Interviewer: What is the target?

Designer: It is the NK-tumor recognition protein from Eubrachyura, possibly just one domain of it, paired here with a helical minibinder of 74 residues. Every structure and binding effect we discuss is predicted by computation, and none is measured in a laboratory.

Interviewer: The target sequence is: MAVSDVNIIHPPLLLSIVKRLISQRGLVFAVHTTEGRSRHARISFEDERLYLHCLLDQRRQTRRSLPRGAVTLQVDEVAAAAPPCQVFLLLGWPGSAPRRVLICLSPDTPYGRQFLLLCTGQRGPCYNGTKLFMVMEEGEPGESVWGGDYEENNGAGGAALLPDLDKGEYGKSCMAGDVGLGWYDPALGCGAQFLIITKDQPGRSLPGVFGKVVGGLEVVAEAAGHRPITEVTVVDCGVVVD

The starting binder is: MEEKQLERLRKVLNRLSDIVDEARKSGDEESIEKLDEIEKILEDALEYSNDVEELVEVINEVIKMLYKILYLPR

A model of the two together, with the target as the first chain:
């Protein structure tokens, strides 16, 4: 079956096709083209799941080319266009090997759509290389880690990619694993930041929950205890191919 | 380069001060006391600091304080 001929397939068929291609060819990539420029992202099979890794930024892409004989797919053939979906962040810091955090984005919200875009890097900006930049309520109920400032990497930036993020219907919860809006202020140019709750606070509600950690919450909790918090880096990110 | 970064950060501090001013209009007595503390922190940073890392730290501390007042009421 030719990869370029698969435009609309169900997830089980896509998974089977990609697993076969990886087995046969060893290297499978996804390609995304914007305004005549192509970027690519590797696809891996790990722990019985397929992962689409983030697209390389412009500087990284000029240093790396596709291996000879690599098979390519289109990003829109592999990644969900919108929630519900699962994404991943690979967190690392000195003294700890990078470990995967899995986040379920559900239901479909504007911020969830943006989070997905920042995990793939389709619009250019990407969570890859970003740091956690603060911890709120450290050691207390409702403790959270904050990240996603792809512009300044310190909490002072991270402009939104999508309009009308404040018009979504978001969950209200404050339980470990909740993923919510960080500081949202278009006038400040803050709209891509996020937080992850690491300790339950029953009876309180974040106003902007758009996702939930479904794997690796212990990694986030360990990161919340690491000092300085700014050594905690998203060293890779992407989408689970379902 | 550092001057552009400082200018950016001072704009953020000034925006946070505007948010404090708006929040004081509807705050209860406890919230107003905390908002006054935040305003003092912002004023001191704007007047006395020329260090990027200090201004970033102030911004993050103020955002933590404001987030609790505005989004996690008791």
């Amino acid at each position: 079956m030719a990869v370029s001929d698969v435009n609309i397939i169900h997830p089980p068929l896509l998974l089977s096709i990609v697993k076969r291609l990886i087995s046969q060819r060893g290297l499978v990539f996804a390609v995304h083209t914007t305004e005549g420029r192509s970027r690519h992202a590797r696809i891996s099979f790990e722990d019985e799941r397929l992962y689409l890794h983030c697209l390389l930024d412009q500087r990284r892409q000029t240093r790396r080319s596709l291996p000879r004989g690599a098979v390519t797919l289109q990003v829109d053939e592999v990644a969900a266009a919108a929630p519900p979906c699962q994404v991943f962040l690979l967190l690392g810091w000195p003294g700890s090997a990078p470990r995967r955090v899995l986040i379920c984005l559900s239901p479909d919200t504007p911020y969830g759509r943006q989070f997905l875009l920042l995990c793939t890097g389709q619009r250019g900006p990407c969570y890859n290389g970003t740091k956690l930049f603060m911890v709120m309520e450290e050691g207390e109920p409702g403790e959270s880690v904050w990240g996603g400032d792809y512009e300044e990497n310190n909490g002072a930036g991270g402009a939104a990619l999508l309009p009308d993020l404040d018009k979504g219907e978001y969950g209200k919860s404050c339980m470990a694993g909740d993923v919510g809006l960080g500081w949202y202020d278009p006038a400040l140019g803050c709209g891509a930041q996020f937080l992850i709750i690491t300790k339950d606070q029953p009876g309180r509600s974040l106003p902007g929950v758009f996702g939930k950690v479904v794997g690796g919450l212990e990694v986030v909790a360990e990161a919340a205890g690491h000092r300085p918090i700014t050594e905690v880096t998203v060293v890779d990110c992407g989408v689970v191919v379902d | 380069m550092e001057e552009k970064q400082l200018e950016r950060l001072r704009k953020v501090l000034n925006r946070l001060s505007d948010i404090v001013d708006e929040a004081r209009k509807s705050g209860d007595e406890e919230s107003i006391e905390k908002l006054d503390e935040i305003e003092k922190i912002l004023e001191d940073a704007l007047e006395y600091s020329n260090d990027v890392e200090e201004l970033v730290e102030v911004i993050n501390e103020v955002i933590k304080m404001l987030y609790k007042i505005l989004y996690l009421p008791r």

Where do they meet?

Designer: The target offers strands carrying M134, M136 and W146, surrounded by loops bearing N154, W183, D185 and L206, with L188 on a helix. The binder faces this site with its first and third helices and its C-terminal tail. Residues numbered up to 74 here are the binder's, and higher ones are the target's. Each design is compared with the parent, the best design so far.

Interviewer: What does R15Q/L66I do?

Designer: R15, in the first helix, forms a salt bridge with D185 and touches A187 and L188. L66, in the third, rests on W183. The design ranks far worse. Q15 hydrogen-bonds to the A187 backbone but cannot replace the charge pair, I66 has no steady contact, and R8 and V12 lose their contacts with L188. The missing salt bridge is a plausible cause, though either mutation could contribute.

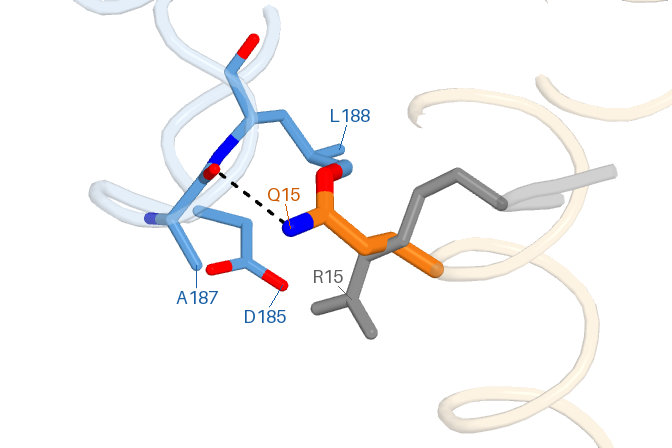
R15Q beside the target's D185, A187 and L188, with the old side chain gray, the new one orange and target residues blue. In every panel, a dashed line is a polar contact in that particular model; a bond that most other predictions lack is treated as absent in the text.

Interviewer: And N60V/Y67K?

Designer: Both lie in the third helix. N60 touches M134 and hydrogen-bonds to the N154 backbone, while Y67 lies against M136, W146, W183 and L206. Predicted binding is greatly reduced, and the binder's placement is too uncertain to read contacts from. Valine has no side-chain hydrogen-bonding group, and lysine brings charge to a greasy patch, so both are suspects.

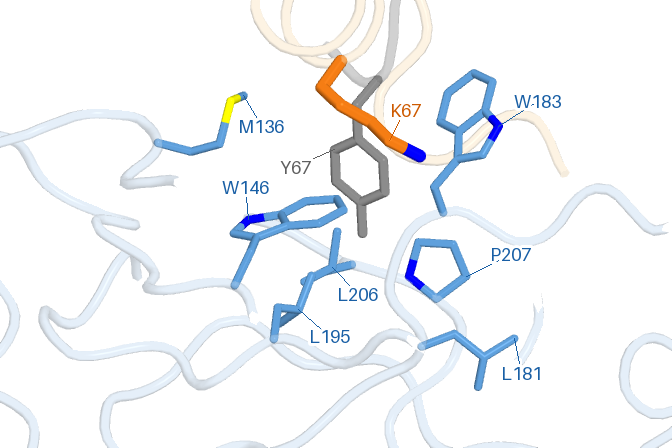
Y67K with target residues including M136, W146, W183 and L206.

Interviewer: What about N60H?

Designer: This replaces the same asparagine, between M134 and the N154 backbone. The modelled interaction gets stronger, and this design becomes the parent. H60 keeps both contacts and adds F133, while V12 gains A156. Histidine probably suits the spot because it can still hydrogen-bond while offering a flat ring to nonpolar neighbours.

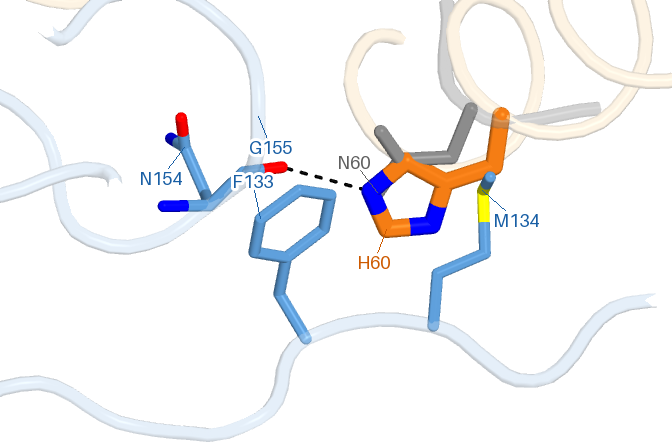
N60H among the target's F133, M134, N154 and G155.

Interviewer: How does L70K/Y71K compare?

Designer: These sit at the start of the tail, where L70 grazes W183 and Y71 touches P207. Predicted binding is improved, so both lysines carry forward with H60. Neither makes a steady target contact. Instead, R8 and K11 settle against L188 and V12 reaches W183, while I63 leaves W146, L66 leaves W183 and K64 loses a hydrogen bond to V135. Solvent-friendly side chains may let the binder sit differently, but neither mutation can be credited alone.

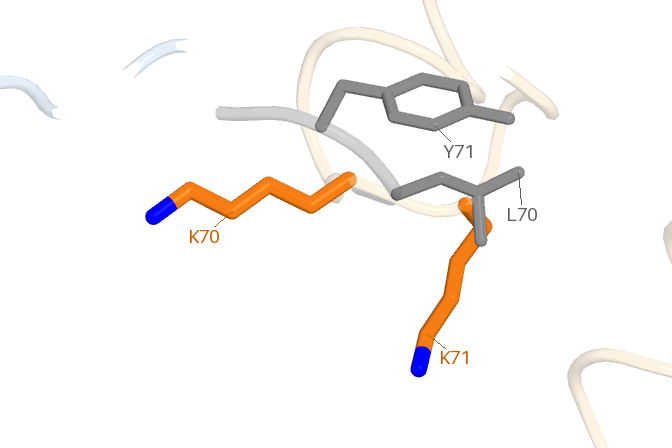
L70K/Y71K, with the old binder overlaid on the new pose and no target residue near enough to draw.

Interviewer: What happens with L16Y?

Designer: L16, in the first helix, leans on W183. With tyrosine there, the design is far inferior by the score. Y16 still touches W183, but R8 gives up L188 and its hydrogen bond to the A156 backbone. New salt bridges, from R8 to E151 and E152 and from K68 to E137, do not compensate. The larger ring may push the helix out of position.

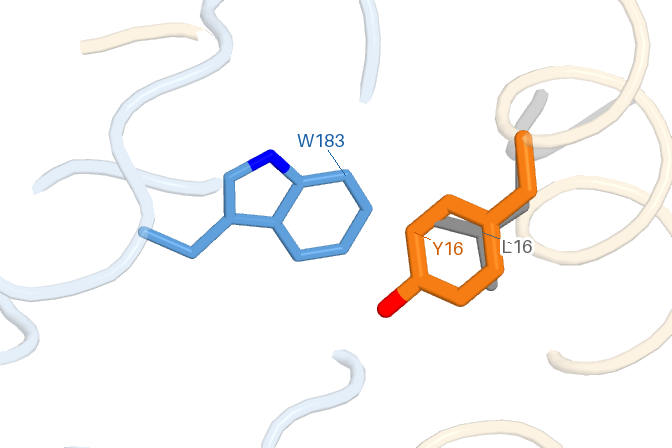
L16Y next to the target's W183.

Interviewer: And P73L, in the tail?

Designer: P73 lies against W183, and its backbone hydrogen-bonds to that of Y184. The modelled interaction gets weaker. L73 holds no steady contact, and neighbouring L72 loses W146. This suggests that the tail slips from its place, so a greasy side chain is not sufficient here.

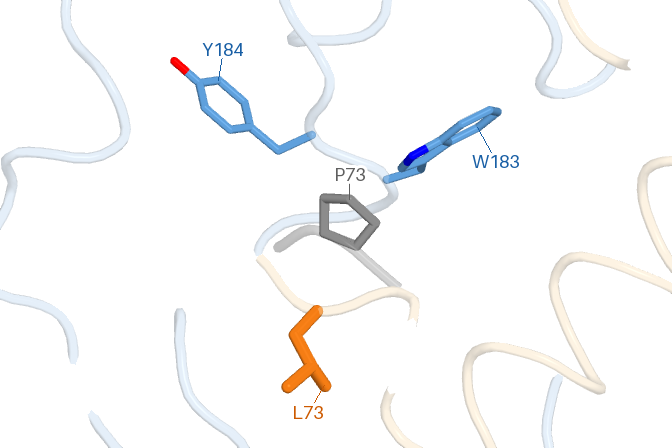
P73L beside the target's W183 and Y184.

Interviewer: What does Y67L do?

Designer: In the current parent, Y67 spans M136, W146 and L206. The design ranks worse. Leucine keeps M136 and W146 but misses L206, and the first helix loses contacts with L188 and W183, although K64 and K68 gain polar links to V135 and E137. A short, branched side chain may fit this patch less well than the ring.

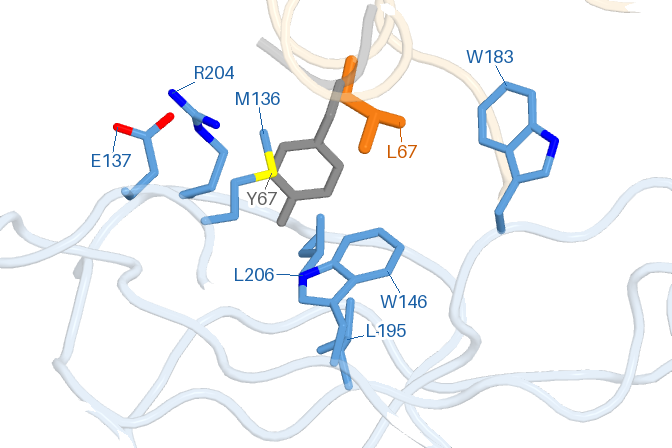
Y67L with target residues including M136, W146 and L206.

Interviewer: And Y67A?

Designer: That removes the ring touching those same target residues, and predicted binding is reduced. A67 reaches only M136. R8 gains a contact with A156 and K64 a hydrogen bond to V135, but a methyl group probably leaves too much of the patch uncovered.

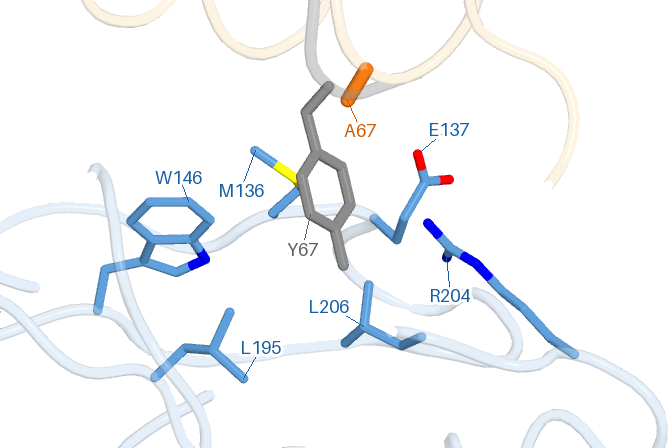
Y67A near the target's M136, W146 and L206.

Interviewer: What about K68N?

Designer: K68, at the end of the third helix, only brushes E137. Predicted binding is essentially unchanged, and the parent stays. Asparagine brushes E137 too, so the positive charge seems to contribute little in this pose.

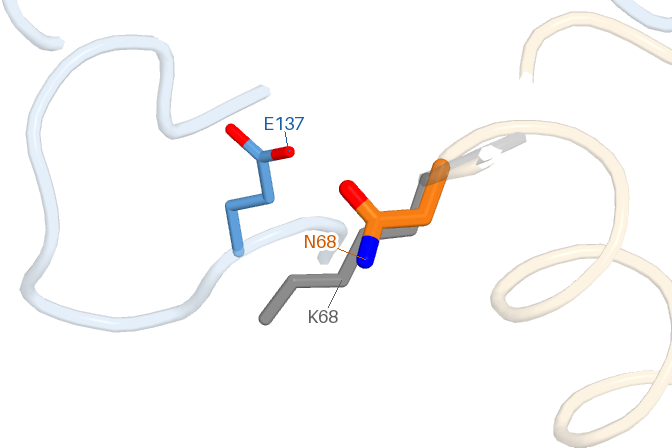
K68N beside the target's E137.

Interviewer: How does L9M fare?

Designer: L9, in the first helix, makes only glancing contact with N154 and A156. The design ranks about level with the parent and is not kept. Methionine sits more firmly against A156, but that small contact apparently adds little.

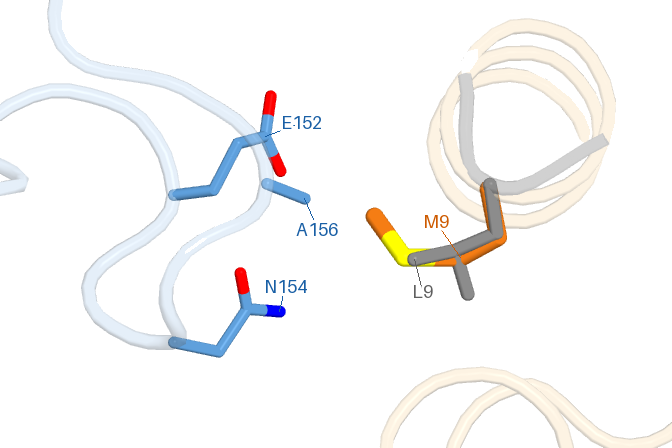
L9M near the target's E152, N154 and A156.

Interviewer: What about I19N/R74H?

Designer: I19, in the first helix, rests on W183. The terminal R74 hydrogen-bonds to the backbones of L181 and P207 and lies along L206. The pair is inferior by the score. N19 only skims W183 and D185, and H74 touches P207 without either hydrogen bond. Other contacts shift, with P73 leaving W183. Lost nonpolar cover and lost arginine reach could each explain the result.

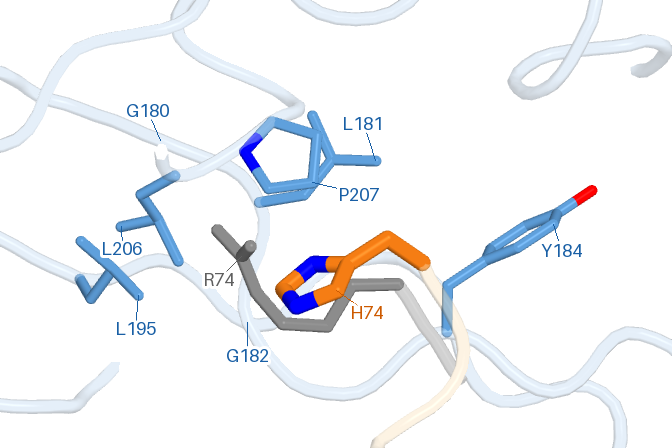
R74H with target residues including L181, L206 and P207.

Interviewer: And I19L?

Designer: This changes only the isoleucine on W183. The modelled interaction is about as strong as before, and the parent remains. L19 also lies on W183, suggesting that either branched nonpolar side chain serves.

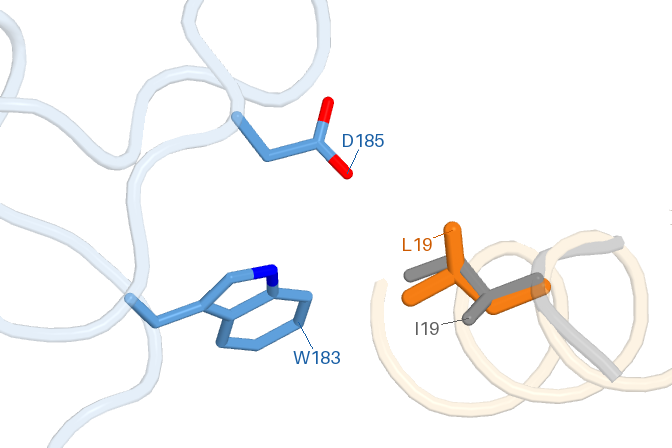
I19L beside the target's W183 and D185.

Interviewer: What does I63V do?

Designer: I63, in the third helix, touches M134 and W183. The ranking hardly moves, so isoleucine stays. Valine keeps W183 and loses M134, while Y67 gains a hydrogen bond to R204. Either the M134 contact matters little or the new bond offsets it.

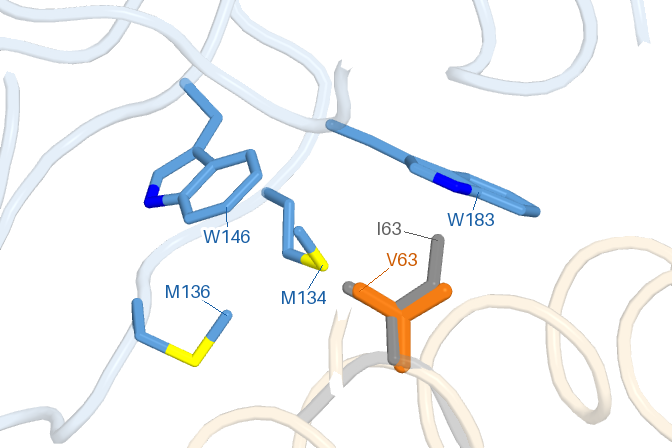
I63V among the target's M134, M136, W146 and W183.

Interviewer: How about L16A/Y67M?

Designer: L16 contacts W183, and Y67 covers M136, W146 and L206. Predicted binding is roughly unchanged, and neither mutation carries forward. A16 has no steady contact, while M67 holds M136 and W146. I63 gains W146 and the first helix adjusts its contacts. Position 16 may tolerate shrinking better than enlargement. Methionine's flexibility might help at 67, but leucine touches the same residues and ranks worse, so contacts do not explain the difference, and the two mutations could offset each other.

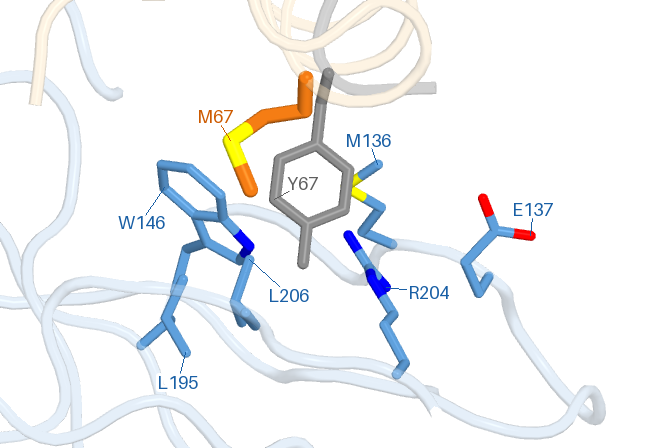
Y67M with target residues including M136, W146 and L206.

Interviewer: And P73K?

Designer: Again this replaces the proline that touches W183 and pairs with the Y184 backbone. The design is on a par with the parent by the score and is not adopted. K73 retains that backbone hydrogen bond, lies against Y184 and forms a salt bridge with D166. Proline and lysine both keep the backbone pairing while leucine loses it, so that pairing may matter more than the ring itself.

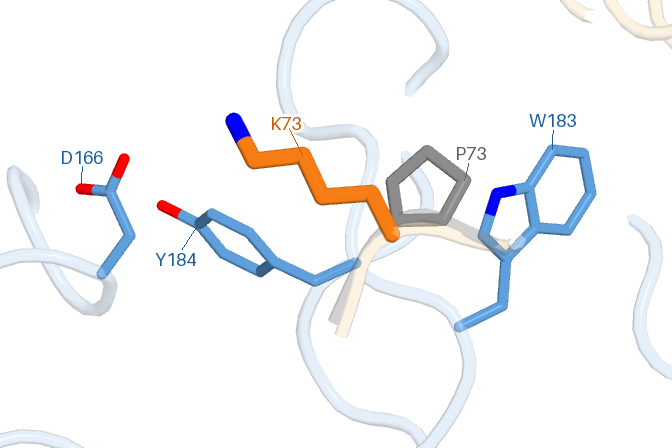
P73K with the target's D166, W183 and Y184.

Interviewer: What happens with L72N?

Designer: L72, in the tail, contacts both W146 and W183. The modelled interaction weakens. N72 finds no steady partner, P73 loses W183 and Y184, and R74 loses its hydrogen bond to L181. Leucine probably anchors the tail against the tryptophans, a job for which a small polar amide is poorly suited.

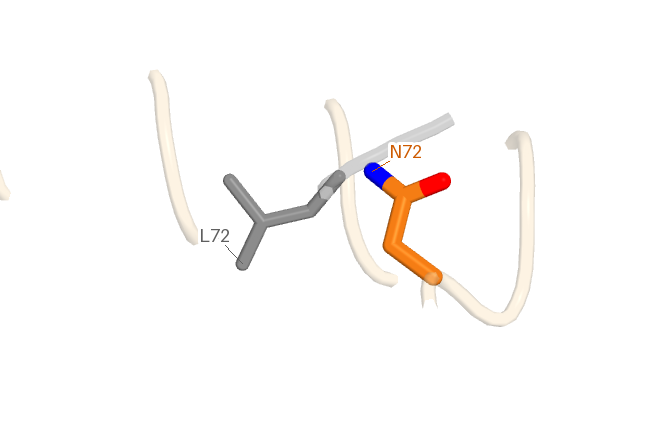
L72N, with the old binder overlaid on the new pose and no target residue near enough to draw.

Interviewer: Which design is best overall?

Designer: The one carrying N60H/L70K/Y71K. It ranks better than the start, and its interface is predicted with confidence. Its sequence is: MEEKQLERLRKVLNRLSDIVDEARKSGDEESIEKLDEIEKILEDALEYSNDVEELVEVIHEVIKMLYKIKKLPR

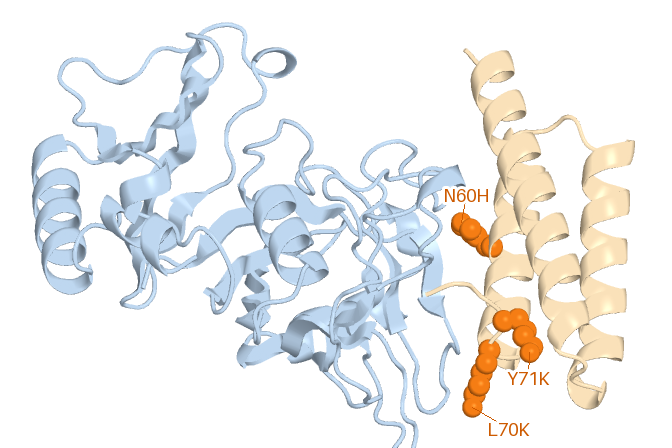
The whole final complex, with the target pale blue, the binder pale orange and the side chains that differ from the start shown as orange spheres.

Interviewer: So what does this target want from a binder?

Designer: The predictions favor nonpolar cover around the target's W183 and W146, supplied by the binder's V12, L16, I19, I63 and L72. Leucine also serves at 19 and valine at 63. They favor histidine at 60, touching F133 and M134 while hydrogen-bonding to N154, and tyrosine at 67 across M136, W146 and L206, with methionine a possible alternative seen only alongside L16A.

Around that core, the best model has R8 bonding to the A156 and L188 backbones, R15 pairing with D185, and R74 bonding to the L181 and P207 backbones, though none of these arginines is changed in isolation. Position 73 should preserve the backbone pairing with Y184, as proline and lysine do. Lysines at 70 and 71 are favored as a pair, and positions 9 and 68 show some latitude.

The predictions argue against tyrosine at 16, leucine or alanine at 67, asparagine at 72 and leucine at 73. They also disfavor R15Q/L66I, N60V/Y67K and I19N/R74H as pairs, each of which removes both a polar link and a nonpolar contact or, for N60V/Y67K, leaves no reliable pose.